Fitting a minibinder to the helices of an Ichthyocystis phasin-domain protein

How does a small, water-soluble protein grip a surface made largely of greasy side chains? That is the problem posed by a phasin domain-containing protein from Ichthyocystis, whose helices present aromatic and aliphatic groups with a scattering of polar ones. Every structure here is a computed model, and every binding outcome is predicted from such models rather than measured.

Target sequence: MSTKNVWSEFQESSKKIAENNADLLRQSGERLNNAVSNSNHYMAEVVSDMGSAVKSEGICSCFSSQAQELQPTMRKLLGVARENCDATLGIAEDSTRAAEKNLLEVGKVANSMIDEQSKQMVPPQGDMWSASGKQALSFWMDSCNWIIQSSRQGIEAVRSAFAAHVTEPAHAVVTPNPGQGNTHHKK

Starting binder, 67 residues in three helices: DMKYSIKERFESLIGIIEIFLKFFENEGGVPKSLIKKLEKLLKKTKENKNSDEDVYKELVAEFMAII

The two are predicted to dock like this:
Amino acid sequence: MSTKNVWSEFQESSKKIAENNADLLRQSGERLNNAVSNSNHYMAEVVSDMGSAVKSEGICSCFSSQAQELQPTMRKLLGVARENCDATLGIAEDSTRAAEKNLLEVGKVANSMIDEQSKQMVPPQGDMWSASGKQALSFWMDSCNWIIQSSRQGIEAVRSAFAAHVTEPAHAVVTPNPGQGNTHHKK
Amino acid sequence: DMKYSIKERFESLIGIIEIFLKFFENEGGVPKSLIKKLEKLLKKTKENKNSDEDVYKELVAEFMAII
């Protein structure tokens, strides 16, 4: 009975982990779809702005107007970069929450497994097994939780750094390209 | 501050895999494929016990995928 109880607990926890992962995939897909839709909107506006300039001024004047309208075009391209950055950071945040939930499920089951195994042993050996197992579990949980918290702090650092660079005056904006912005995630 | 060395982290992962394997070996009806996957991961983890934190994270992810 008690062994079957822990096996059922393992199966339930595995199901919860699968559900948490499915939720993560759904949330990530929603963030990506929104980022693509909003990015397409910005790109469509850029194309429309270029088309209107050509119709009203001719091709030679369009090149000159394009230089004079660089600031609005740069703002729209920055919008694309922002949408991609926000989606990426949101997915990372969702992933840390899913990892935390999954870690708790594994820890609960492992604790039950240690207790069940110790009951099947002669008391001196059972007590040693339980103490050693609980120590390893506690240590492993701390190690994994440290990784999760470090990731969470890294996400916040990137978010703060991006916000500081984007809020500078638009008149002097030399926008980082999306690749450069993405390569500084760890700051 | 890093309270635990990477070597200690690998040893704790080895311990966790061993706890699951011990339970599953005593539990009737556990799929043999689950036991084999954990045995492979245990061997891989022991072989990589001197590796860096990136390898440790990958092995933890493999464990979570098996479970």

What happens with K3→P, in the binder's opening loop?

Result: Predicted affinity falls sharply. K3 has no lasting contact with the target, yet the proline candidate cannot be placed reliably. Proline may restrict the loop's backbone, but the contacts offer no explanation. The starting design remains the reference, the best design so far.

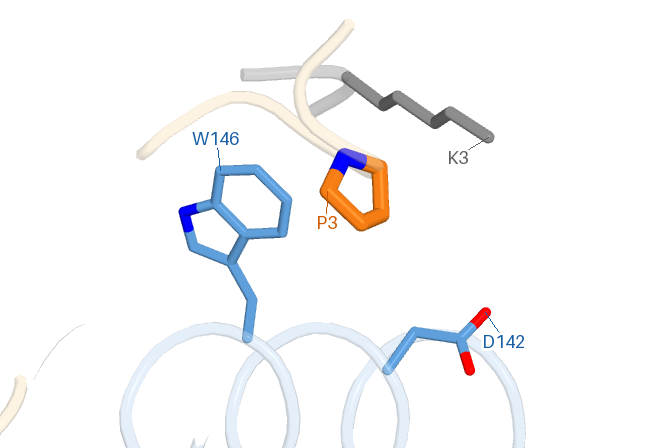
K3→P near target D142 and W146, with the old side chain gray, the new one orange and target residues blue. Dashes in these pictures mark polar contacts in a single prediction; a bond that most other predictions lack is treated as absent in the text.

How does E8→L, in the binder's first helix, fare?

Result: It underperforms badly in silico. E8 makes no consistent target contact in the reference, and the candidate's binding position is uncertain. Replacing a charge with a hydrocarbon may disturb the binder itself, though that is an inference.

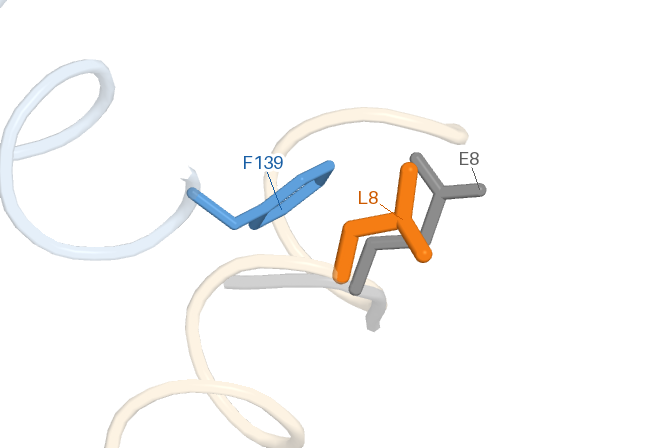
E8→L beside target F139.

What follows from I16→F/F20→L/F24→W, all along that helix?

Result: The combination is predicted to diminish binding greatly. In the reference, I16 rests on target L137 and W140, F20 lies among target F10, V106, V109, A110 and M113, and F24 meets target W7, F10 and M113. All three stay hydrophobic, yet no dependable complex emerges. Shape probably matters here, although no single mutation can be blamed.

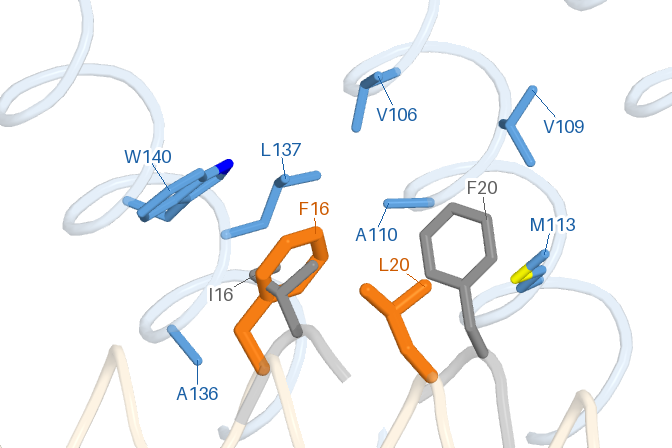
I16→F/F20→L among target V106, A110, M113, L137 and W140.

What does Y4→N do in the opening loop?

Result: It is expected to reduce affinity substantially. The tyrosine lies against target F139 and D142 and hydrogen bonds to the latter, whereas asparagine only grazes F139. Binder F23 also loses its contact with target Q117. A small amide seems a poor substitute for a ring beside a phenylalanine.

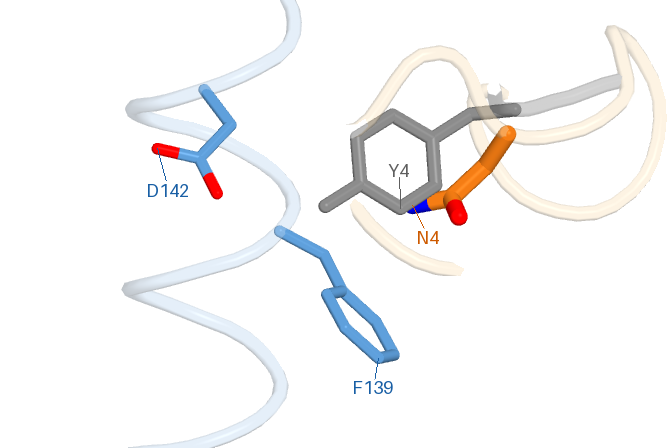
Y4→N with target F139 and D142.

Where does R9→K/F23→Q/V30→I, in the first helix and the following loop, lead?

Result: Predicted affinity falls steeply, and the binding arrangement becomes unclear. In the reference, R9 touches target S143 and W146, F23 spans target T3, V6, W7, M113 and Q117, and V30 leans on target W7. Making F23 polar is the most drastic chemical change, but its effect is not isolated.

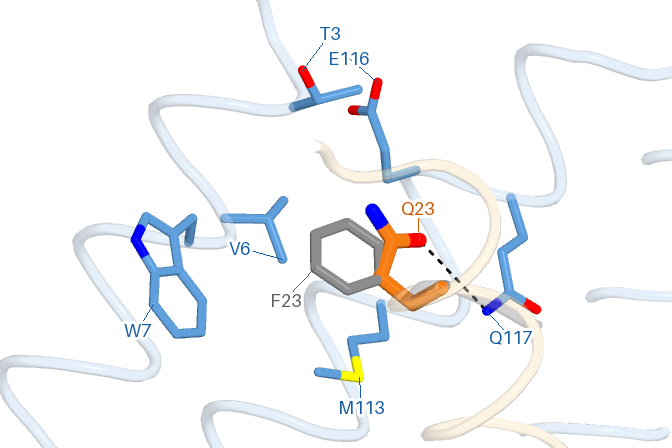
F23→Q among target T3, V6, W7, M113 and Q117.

What about R9→S/E27→S/L34→F, across the first two helices?

Result: This set is predicted to be severely damaging. It shortens the side chains that reach target W146 and W7, from binder positions 9 and 27 respectively, and enlarges L34, which sits against target F10. Lost coverage and crowding are both plausible, but there is no trustworthy complex to inspect.

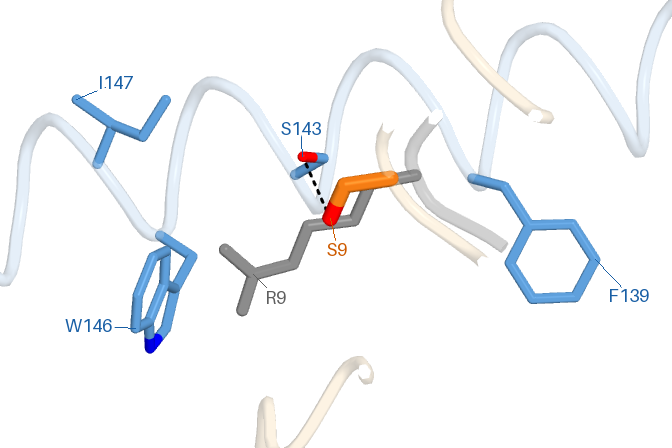
R9→S near target F139, S143, W146 and I147.

And what does E27→S do alone?

Result: It outperforms the reference in silico. The glutamate lies against target W7, while serine leaves that ring and just brushes target T3. Removing a charge from the edge of a hydrophobic patch may be the benefit. The previous loss therefore probably involves R9→S, L34→F or both. E27→S is carried forward in the new reference.

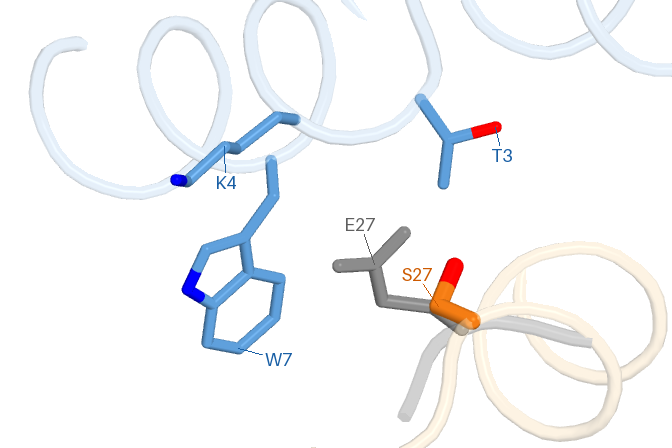
E27→S beside target T3, K4 and W7.

How does this reference respond to E8→Y?

Result: Predicted affinity falls a long way. In the updated reference, E8 contacts target F139, so a ring might seem a natural partner. Yet tyrosine, like leucine, leaves the binder without a credible placement, suggesting that extra hydrophobic surface is not what this position needs.

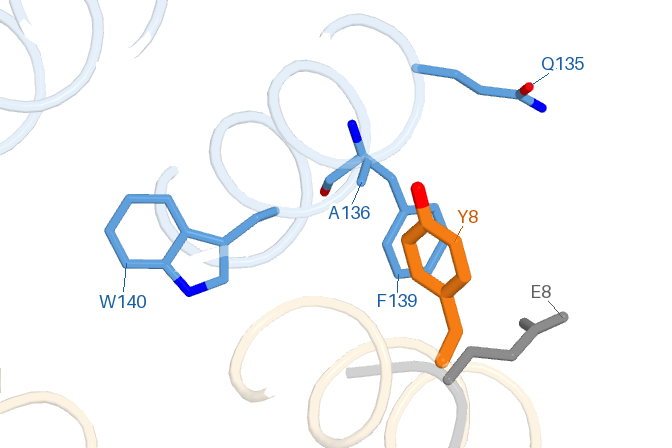
E8→Y near target Q135, A136, F139 and W140.

What is the effect of I16→W, midway along the first helix?

Result: It is predicted to diminish binding severely. Isoleucine fits against target L137 and W140, and the much larger indole probably lacks room there, though the candidate's geometry is too uncertain to confirm a clash. That reading also fits the earlier candidate containing I16→F.

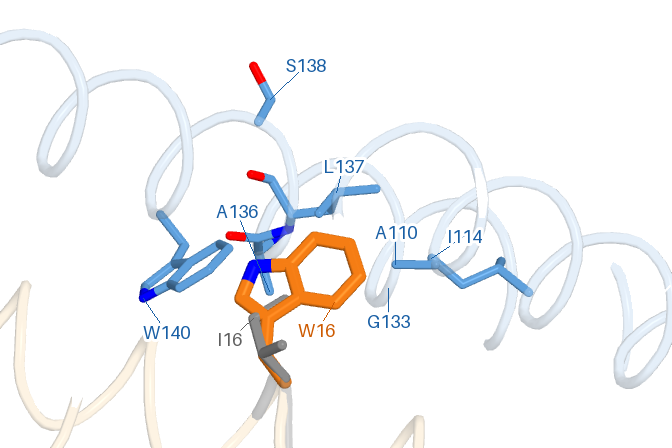
I16→W among target G133, A136, L137 and W140.

What comes of E8→Y/F20→L/I67→L, which also alters the binder's tail?

Result: The candidate greatly underperforms in silico, with no well-defined binding mode. In the reference, F20 and I67 both contact target F10 and V106, so two neighbours of one patch change shape together. Because E8→Y alone is already predicted to be very damaging, little can be concluded about either leucine.

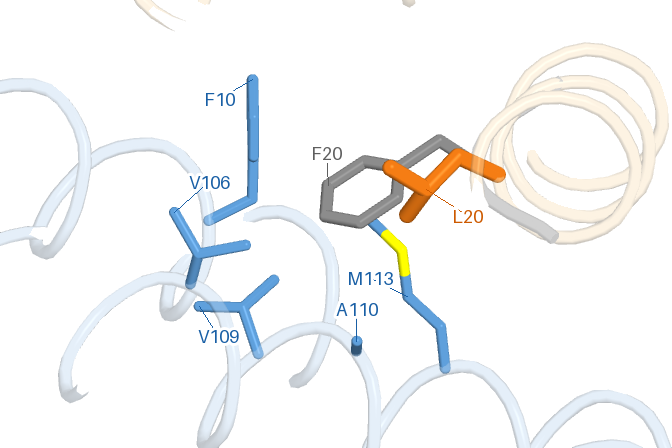
F20→L with target F10, V106, V109, A110 and M113.

How does M2→A/Y4→H/I16→V, in the opening loop and first helix, compare?

Result: Predicted affinity rises. M2 has no stable target contact, while alanine lightly touches target W146. Y4 in the reference reaches target F139, D142, S143 and W146, of which histidine keeps only F139. Valine retains the contacts with target L137 and W140. A smaller ring and a smaller branched chain apparently suffice, but no one mutation can take the credit. All three join E27→S in the new reference.

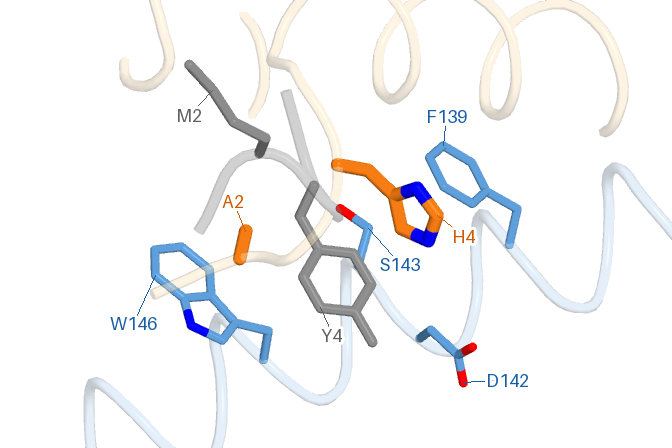
M2→A/Y4→H near target F139, D142, S143 and W146.

What happens when E8→Q exchanges an acid for its amide?

Result: The mutation is expected to reduce affinity drastically. Glutamine is nearly the size of glutamate and could in principle cover target F139 equally well, yet the complex becomes unreliable. Together with leucine and tyrosine, this points to the negative charge, although the contacts do not reveal its role.

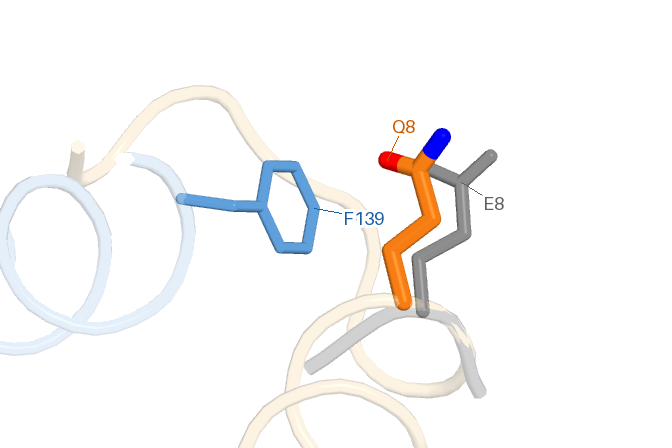
E8→Q beside target F139.

How does F24→I, late in the first helix, turn out?

Result: It is predicted to be highly damaging, and the binder finds no convincing position. The phenylalanine nestles among target W7, F10 and M113. Isoleucine is also greasy, but it probably lacks the reach and flat face to bridge those rings and the methionine.

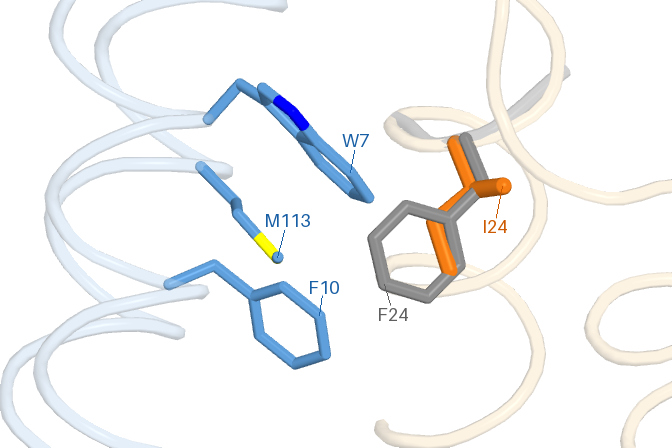
F24→I among target W7, F10 and M113.

What does A2→F/R9→Q/Y56→F bring, extending into the third helix?

Result: Predicted affinity falls heavily, leaving the binder's placement in doubt. A bulky ring replaces the alanine that skims target W146, and the arginine against target S143 and W146 gives way to a shorter, neutral chain. Y56, which rests on target I147, loses the hydroxyl that presumably makes its hydrogen bond to target S143. Any of these could contribute.

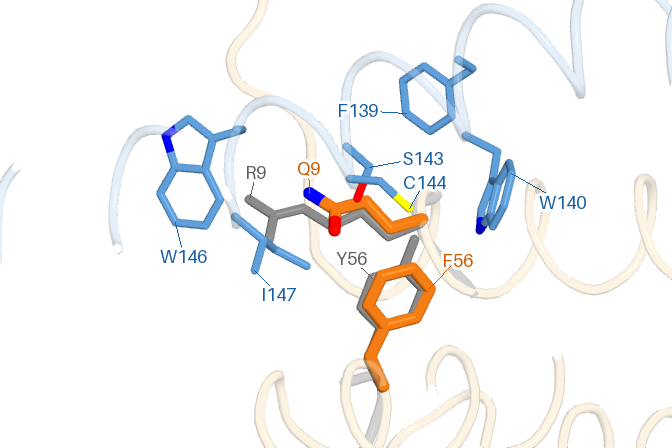
R9→Q/Y56→F near target S143, W146 and I147.

What is the outcome of E8→S/F20→L/E53→S, in the first and third helices?

Result: It underperforms in silico by a wide margin and yields no reliable complex. In the reference, E8 meets target F139, F20 meets target F10, V106, A110 and M113, and E53 meets target W146. All three side chains shrink and two charges vanish. Every candidate with F20→L fares poorly, but none tests it alone.

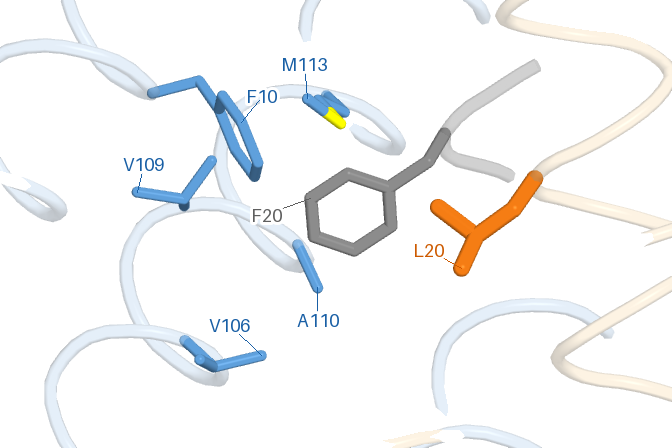
F20→L beside target F10, V106, V109, A110 and M113.

The best design overall carries M2→A/Y4→H/I16→V/E27→S. It outperforms the starting binder in silico, and its interface is modelled with confidence.

Final sequence: DAKHSIKERFESLIGVIEIFLKFFENSGGVPKSLIKKLEKLLKKTKENKNSDEDVYKELVAEFMAII

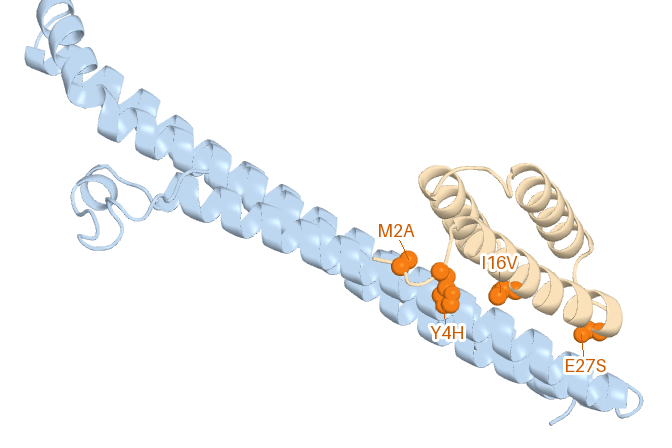
The whole final complex, with the target pale blue, the binder pale orange and the side chains that differ from the start as orange spheres.

The predictions favor a binder whose first helix lays a closely fitted hydrophobic face along the target. At one end, binder F20, F23 and F24 cover the patch around target W7, F10 and M113, with the clearest case for an aromatic ring at position 24. Toward the middle, binder S12, L13 and V16 meet target W140, and position 16 suits a compact branched chain such as valine or isoleucine. At the other end, the models prefer a ring at binder position 4, tyrosine or histidine, against target F139.

Around this face, they favor a small, neutral serine at binder position 27 and glutamate at position 8. The best model also keeps binder R9 against target W146, along with hydrogen bonds from binder N26 to target Q117 and from binder Y56 to target S143, though none is tested separately. The changes to avoid, on these predictions, are bulk at binder position 16, loss of the ring at 4 or 24, proline at 3, and a neutral replacement for E8, however minor its contacts look.